Editing a minibinder against a viral A-type inclusion protein

The target was the viral A-type inclusion protein from Cyclobacteriaceae.

Target sequence: MKSLIYTFILSASLILASCGPNLSKQNKELRDQVIAVHDEVMPKMGQLKALEKEAQQKAEELLLQDSTQTEQVQALQGLAVELDQAYEGMFVWMRQYETEDGERTPEEVKVYLEDQMVKVTQVNEQIKGALSKADSLLKNQ

Starting binder sequence: SQKELEKLVEQIYKRLRRIGNLLKKIAKKNPKLIGIAEKIQDEAFELAKEVIKKQNIEKEKEAIEILDKVEEKFKEYLKNN

Predicted complex (target, then binder):
Amino acid sequence: MKSLIYTFILSASLILASCGPNLSKQNKELRDQVIAVHDEVMPKMGQLKALEKEAQQKAEELLLQDSTQTEQVQALQGLAVELDQAYEGMFVWMRQYETEDGERTPEEVKVYLEDQMVKVTQVNEQIKGALSKADSLLKNQ
Amino acid sequence: SQKELEKLVEQIYKRLRRIGNLLKKIAKKNPKLIGIAEKIQDEAFELAKEVIKKQNIEKEKEAIEILDKVEEKFKEYLKNN
Repeated sequence: MKSLIYTFILSASLILASCGPNLSKQNKELRDQVIAVHDEVMPKMGQLKALEKEAQQKAEELLLQDSTQTEQVQALQGLAVELDQAYEGMFVWMRQYETEDGERTPEEVKVYLEDQMVKVTQVNEQIKGALSKADSLLKNQ
Repeated sequence: SQKELEKLVEQIYKRLRRIGNLLKKIAKKNPKLIGIAEKIQDEAFELAKEVIKKQNIEKEKEAIEILDKVEEKFKEYLKNN
């Protein structure tokens, strides 16, 4: 009777100790990863606007030179829209992102950060994609 | 230079984060200020958006000075309340 109770208490205590420190460390690491994904592209925000303006100007120049170049003009206009959407998307994400845990339990923090990691990765990929497309369409001119 | 503009953009965002955290603390201490805190944070984000798109080093430095003063005022509020 007492031996079974000690074995159960010891087993439960080991399980609880493993879960607590591990989850807190995982949440800290995940929050650092979310911030790193944001920080990778945040310095490029001004470039998004500069390239948007360049794409719009080149589309206008092409129309003045040859009004039949509709495919290239449409590509440049589409690029300008993508650059603007990437710019706005980052600010939308930043405005809603919560840098502190608040009233969340550690399990709720993990769910929140996993969701935020998906969202910030989508914005990061959108920004990188727009920049890569701008490099392809604008630098070879 | 483009590298200097990028560095200033990072500095602007770091201040936005700190200001947002301070505003949350202020609203917790005085829930009547929740609406005002949200509006101030919206305005700070709008300032950053308008400044960053201009690609102007002097304008970004001016924004940083404004945000630093705002941050100090909020820290002082929390210290005294």

All structures and binding outcomes described here were computed, not measured.

1. The I52W variant ranked far lower than the starting design, which served as the first baseline. Ile52, in the binder's second helix, had rested against target Met45 and Tyr87. With tryptophan there, the binder could not be placed reliably on the target. The large, rigid ring may have been too bulky for a space that suited isoleucine. The edit was dropped.

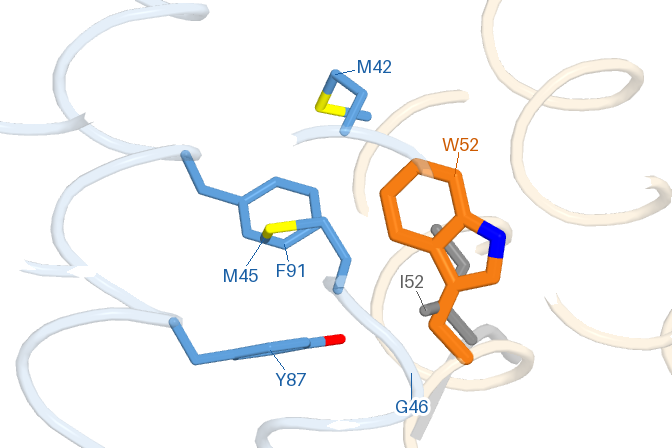
The I52W edit beside target Met45, Tyr87 and Phe91, with the old side chain in gray, the new one in orange and target residues in blue. Dashes in these pictures mark polar contacts in a single prediction; some don't hold up in repeat predictions, and the text doesn't count them.

2. With K49F, the modelled interaction got much weaker. The binder's Lys49, in the second helix, had lain against target Tyr87, Glu88 and Phe91, with a backbone hydrogen bond to Tyr87 and a salt bridge to Glu88. The variant gave no dependable binding geometry. Phenylalanine offers nonpolar surface but no polar tip for a carboxylate, which may explain the loss. Lys49 stayed.

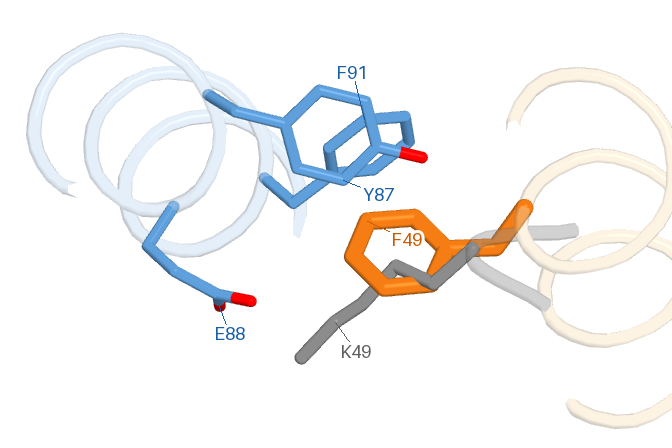
The K49F edit with target Tyr87, Glu88 and Phe91.

3. E6Q ranked far below the baseline and was discarded. Glu6, in the binder's first helix, had touched target Pro43 and formed a salt bridge with target Lys44. Glutamine kept the proline contact but lost the bridge. Because the two side chains are nearly the same size, the comparison pointed to the negative charge as the useful feature.

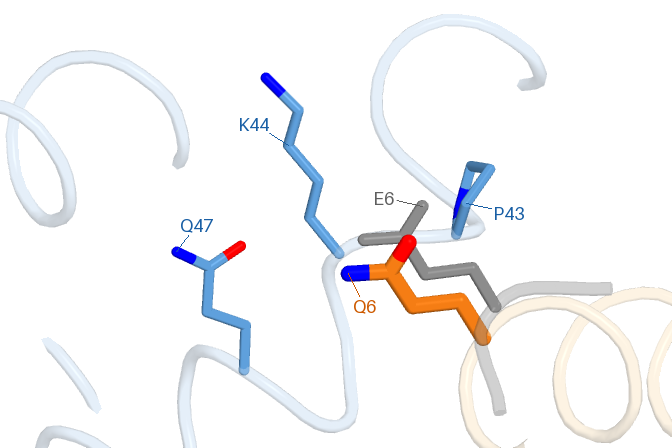
The E6Q edit near target Pro43, Lys44 and Gln47.

4. E6N, at the same position, also ranked lower. Asparagine likewise touched target Pro43 without pairing with Lys44, again suggesting that a neutral amide could not replace the acid. The contacts did not explain why it cost less than glutamine. The baseline retained Glu6.

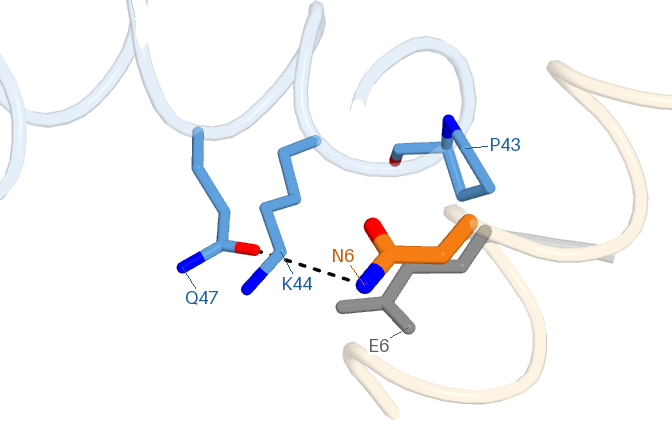
The E6N edit near target Pro43, Lys44 and Gln47.

5. E38L made the modelled interaction much weaker. In the binder's second helix, Glu38 had held target Arg95 through a salt bridge and a backbone hydrogen bond, whereas leucine found no lasting partner. Binder Gln41 also lost its contact with Arg95. New contacts from binder Phe45 to target Phe91 and from binder Glu46 to Arg95 did not make up the difference. A nonpolar side chain seemed ill suited to this charged spot, and the edit was set aside.

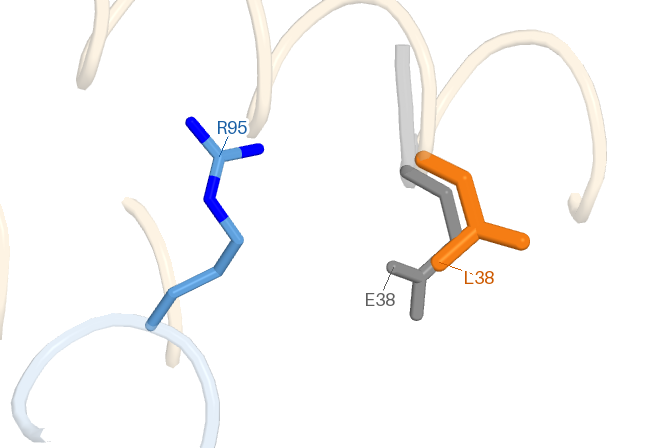
The E38L edit alongside target Arg95.

6. The E38D variant ranked about level with the baseline. Aspartate is one methylene shorter than glutamate, yet it preserved both the salt bridge and the backbone hydrogen bond to target Arg95. The long, flexible arginine could plausibly absorb the change in reach. With nothing gained, Glu38 remained.

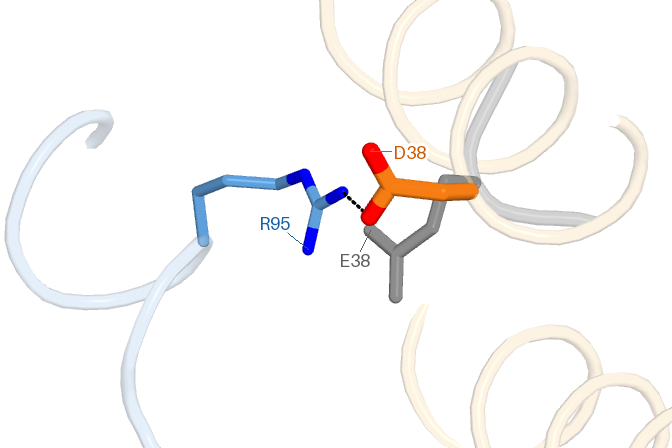
The E38D edit alongside target Arg95.

7. R17M ranked higher and became the new baseline. Arg17, in the binder's first helix, had only grazed target Ile35 and Thr99, while methionine settled against target Met94, Tyr97 and Thr99. Its flexible, uncharged chain probably suited this largely nonpolar patch better. Elsewhere, binder Tyr13 and Gln41 gained hydrogen bonds to target Asp39 and Arg95, respectively, and binder Lys25 paired with target Glu100. In exchange, binder Glu10 left target Pro43, binder Asn21 lost its hydrogen bond to target Thr99, and binder Glu38 lost its bridge to Arg95. The benefit may therefore have come partly from a wider adjustment of the interface.

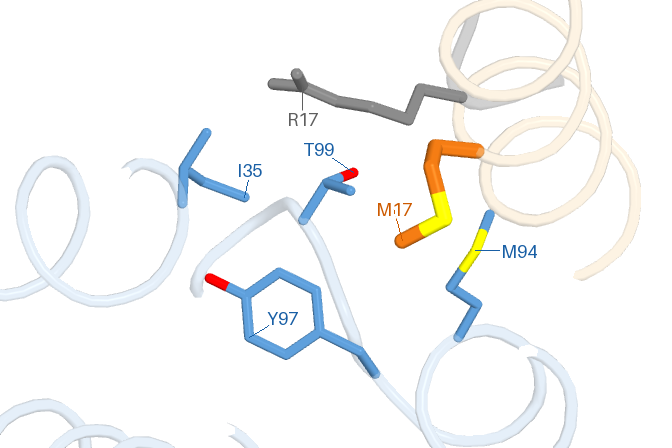
The R17M edit among target Ile35, Met94, Tyr97 and Thr99.

8. With I52Q, the design ranked far lower than the baseline that now carried Met17. Binder Ile52 had been nestled against target Met45 and Phe91, and the variant yielded no trustworthy bound arrangement. Glutamine is much smaller than tryptophan but polar, so the two results together suggested a need for both modest size and nonpolar character. Ile52 was retained.

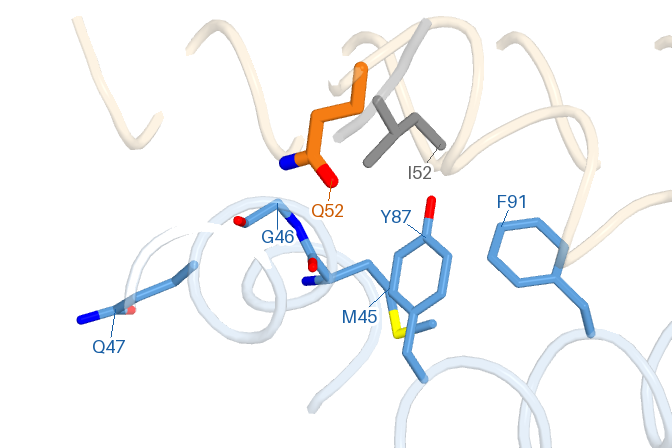
The I52Q variant laid onto the earlier design's pose, with target Met45, Tyr87 and Phe91.

9. The modelled interaction got stronger with G20K, and the edit joined R17M in the baseline. Gly20, in the binder's first helix, had made no persistent contact. Lysine reached across to lie along target Arg95 and hydrogen bond to the backbone of target Arg95 and Tyr97, and the salt bridge from binder Glu38 to Arg95 returned. Backbone carbonyls can accept hydrogen bonds from lysine even beside a positive residue. Replacing glycine may also have steadied the helix.

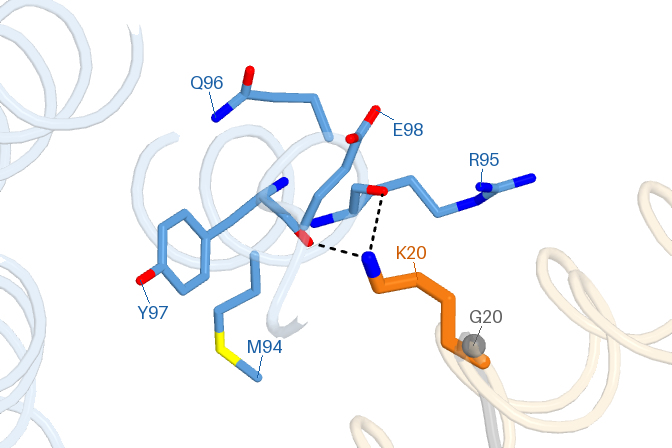
The G20K edit beside the target stretch from Met94 to Glu98.

10. E10M ranked higher and was carried forward with R17M and G20K. In the baseline, Glu10 of the binder's first helix had no consistent partner. Methionine fitted against target Asp39, Met42 and Pro43, and binder Tyr13 added close contact with Asp39. The edit probably helped by covering nonpolar surface, and perhaps also by removing a negative charge from the vicinity of the target's aspartate.

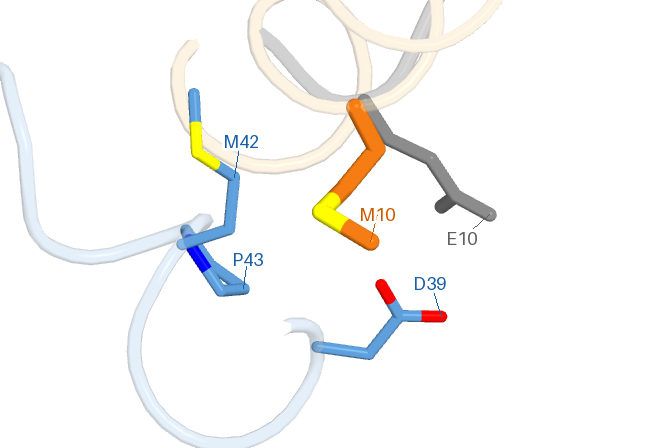
The E10M edit with target Asp39, Met42 and Pro43.

11. D42S left the ranking essentially unchanged. Asp42, in the binder's second helix, had formed a salt bridge with target Arg95, and serine made a hydrogen bond to the same residue. With binder Lys20, Glu38 and Gln41 also engaging that arginine, this particular charge appeared dispensable. The baseline kept Asp42.

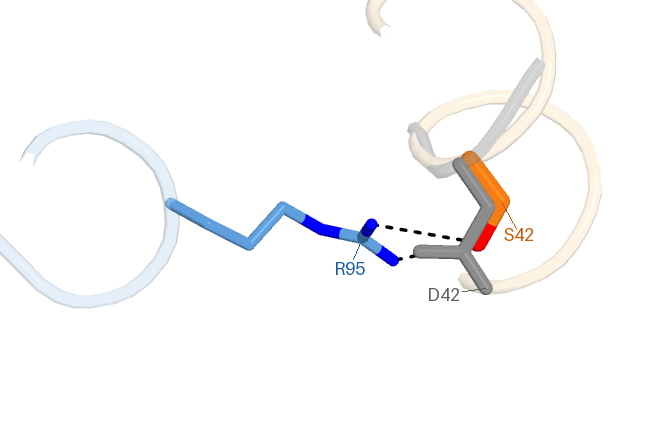
The D42S edit next to target Arg95.

12. The D42P variant also ranked about the same as the baseline. Proline only brushed target Arg95, so the aspartate's salt bridge disappeared, along with the bridge from binder Glu38 and the close packing of binder Gln41. Proline also tends to disturb helices, and the contacts did not explain why all this was tolerated. The edit was not adopted.

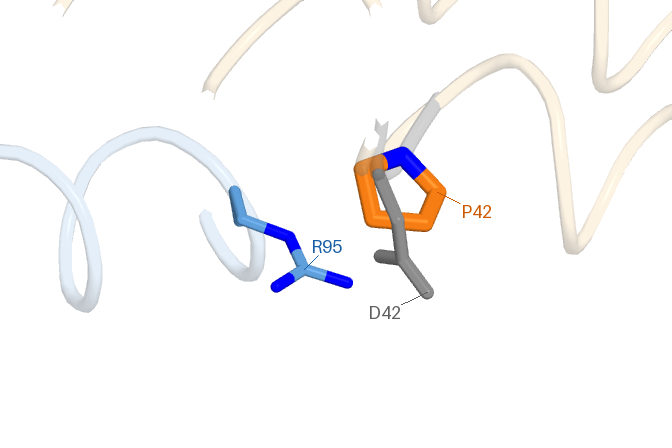
The D42P edit next to target Arg95.

13. Y13H weakened the modelled interaction. Tyr13, in the binder's first helix, had pressed against target His38, Asp39, Met42 and Met94 and hydrogen bonded to Asp39. Histidine still touched His38 and both methionines and made a hydrogen bond to His38, but it lost Asp39 entirely. The smaller ring probably lacked the reach of tyrosine, which stayed in the baseline.

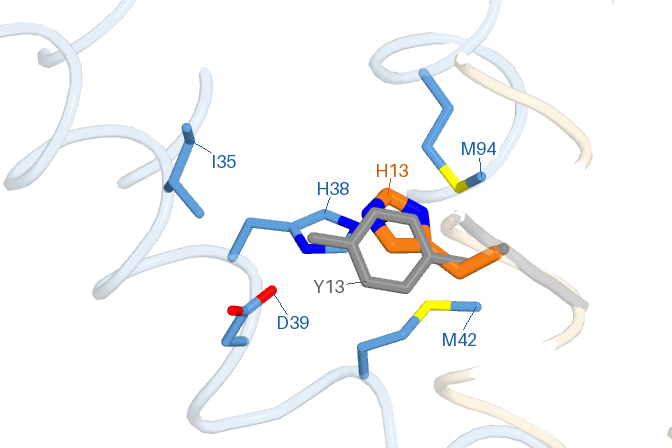
The Y13H edit among target His38, Asp39, Met42 and Met94.

14. With K49Y, the modelled interaction held roughly steady. Like the binder's lysine, tyrosine lay against target Tyr87, Glu88 and Phe91 and kept the backbone hydrogen bond to Tyr87, while a hydrogen bond to Glu88 replaced the salt bridge. Binder Glu6 gained packing with target Lys44, but binder Tyr13 lost packing with target Asp39, and binder Glu38 and Gln41 lost their polar links to target Arg95. The contrast with phenylalanine suggested that a polar partner for Glu88 mattered, although the two edits were made on different baselines. Binder Lys49 was kept.

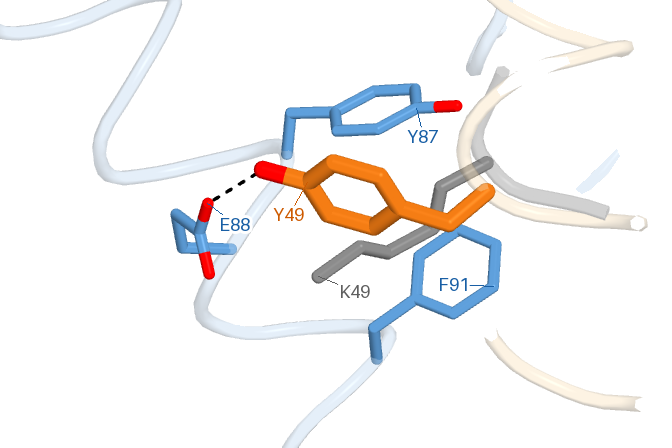
The K49Y edit with target Tyr87, Glu88 and Phe91.

15. E38K ranked on a par with the baseline. It replaced the binder's salt bridge to target Arg95 with a nearby positive charge, and binder Gln41 lost its hold on that arginine. An acid at position 38 was evidently not essential here, despite the earlier result with leucine. Lysine may sit more comfortably than leucine in polar surroundings, or the edits adopted since then may have reduced reliance on this site. The baseline did not change.

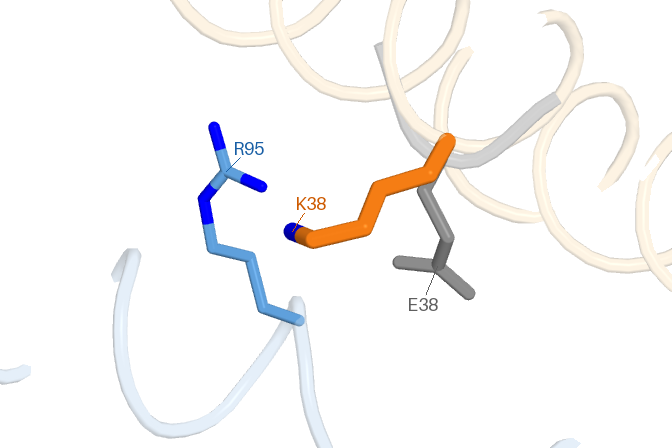
The E38K edit alongside target Arg95.

16. N21D made no clear difference to the ranking and was left out. Asn21, in the binder's first helix, had touched and hydrogen bonded to target Glu100. Aspartate bonded to target Thr99 instead, with its negative charge close to that of Glu100. One hydrogen bond may have substituted for the other, with water softening the repulsion at this target loop.

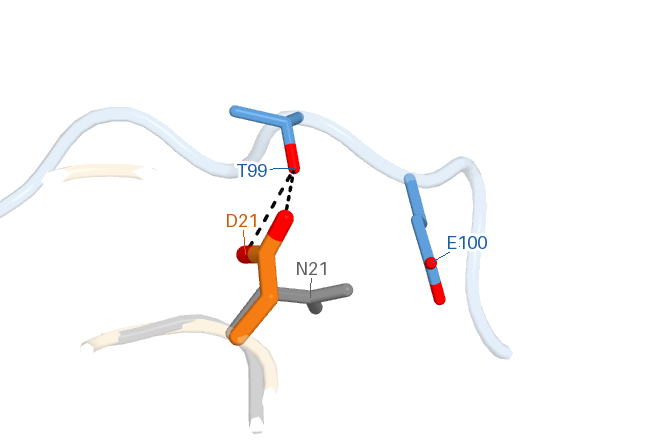
The N21D edit near target Thr99 and Glu100.

17. The Q55S variant ranked about even with the baseline. Gln55, in a binder loop, had leaned on target Gly46, which the shorter serine scarcely reached. That contact apparently contributed little, and Gln55 remained in place.

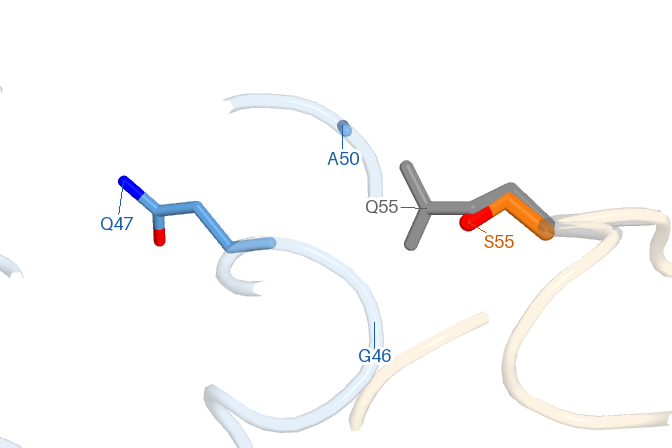
The Q55S edit near target Gly46, Gln47 and Ala50.

18. Y13F ranked lower, and the baseline kept its tyrosine. Phenylalanine preserved the binder's contacts with target His38, Met42 and Met94 but lost both the packing and the hydrogen bond with Asp39. Since the edit removed only a hydroxyl, it gave a cleaner comparison than histidine had. Both variants supported the inference that reaching Asp39 was part of the value of Tyr13.

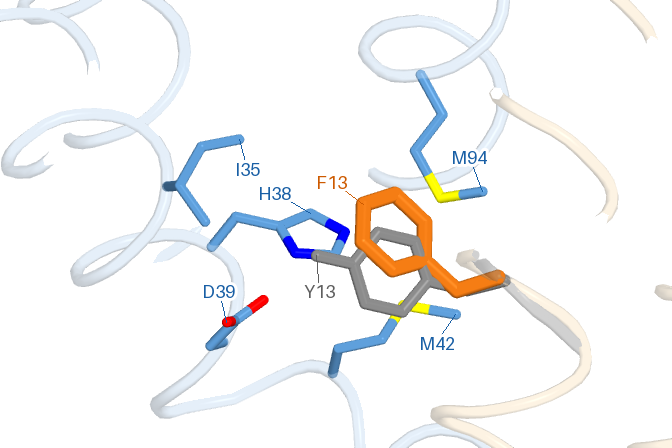
The Y13F edit among target His38, Asp39, Met42 and Met94.

19. After Q41E, the modelled interaction was about as strong as before. Gln41, in the binder's second helix, had rested on target Arg95 and hydrogen bonded to it. Glutamate kept the packing and formed a salt bridge, but binder Glu38 lost its own bridge. The arginine seemed simply to trade one acidic partner for another, and the edit was not carried forward.

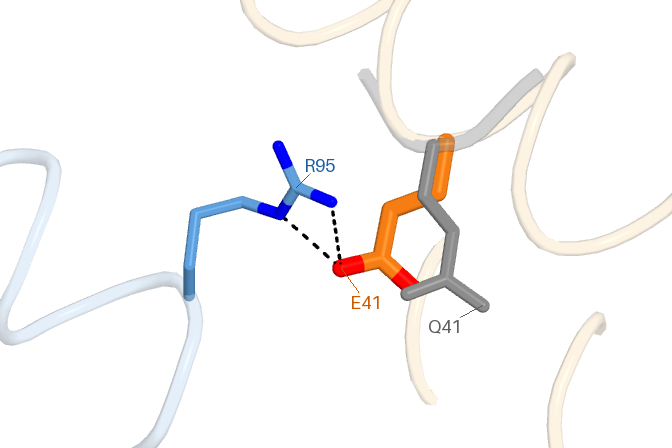
The Q41E edit beside target Arg95.

The best design overall was variant 10, which combined R17M, G20K and E10M. It ranked far higher than the starting design, and its interface was predicted with confidence.

Final binder sequence: SQKELEKLVMQIYKRLMRIKNLLKKIAKKNPKLIGIAEKIQDEAFELAKEVIKKQNIEKEKEAIEILDKVEEKFKEYLKNN

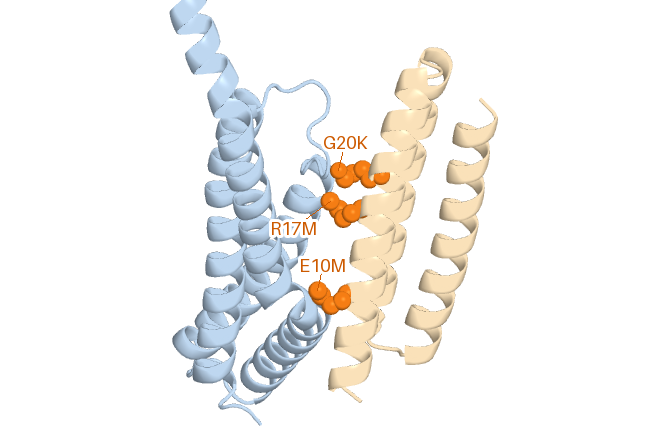
The whole final complex, with the target in pale blue, the binder in pale orange and the side chains that differ from the start as orange spheres.

On the binder's first helix, the predictions favored giving poorly engaged positions a side chain that could reach the target. Methionine at position 10 covered target Asp39, Met42 and Pro43, methionine at 17 met target Met94, Tyr97 and Thr99, and lysine at 20 reached target Arg95 and the backbone of Tyr97. They also favored keeping an acid at position 6 for target Lys44, and tyrosine at 13, whose ring and hydroxyl served the target's methionines and Asp39 together. Binder Lys24, Lys25 and Lys28 paired with target Glu98, Glu100 and Glu103 in the final model, though no edit tested them.

On the second helix, the predictions favored a compact nonpolar residue at position 52, against target Met45, Tyr87 and Phe91, and a long side chain with a polar tip at 49, facing target Glu88. Binder Phe45 lay against target Phe91, Met94 and Arg95 but was never varied. In the final baseline, binder positions 38, 41 and 42 around target Arg95 each tolerated the single edits tried without improving, as did positions 21 and 55.

The changes to avoid, by these predictions, were a neutral amide at binder position 6, a ring that could not reach target Asp39 at 13, a ring without a polar tip at 49, a bulky or polar residue at 52 and, at least in the starting design, leucine at 38.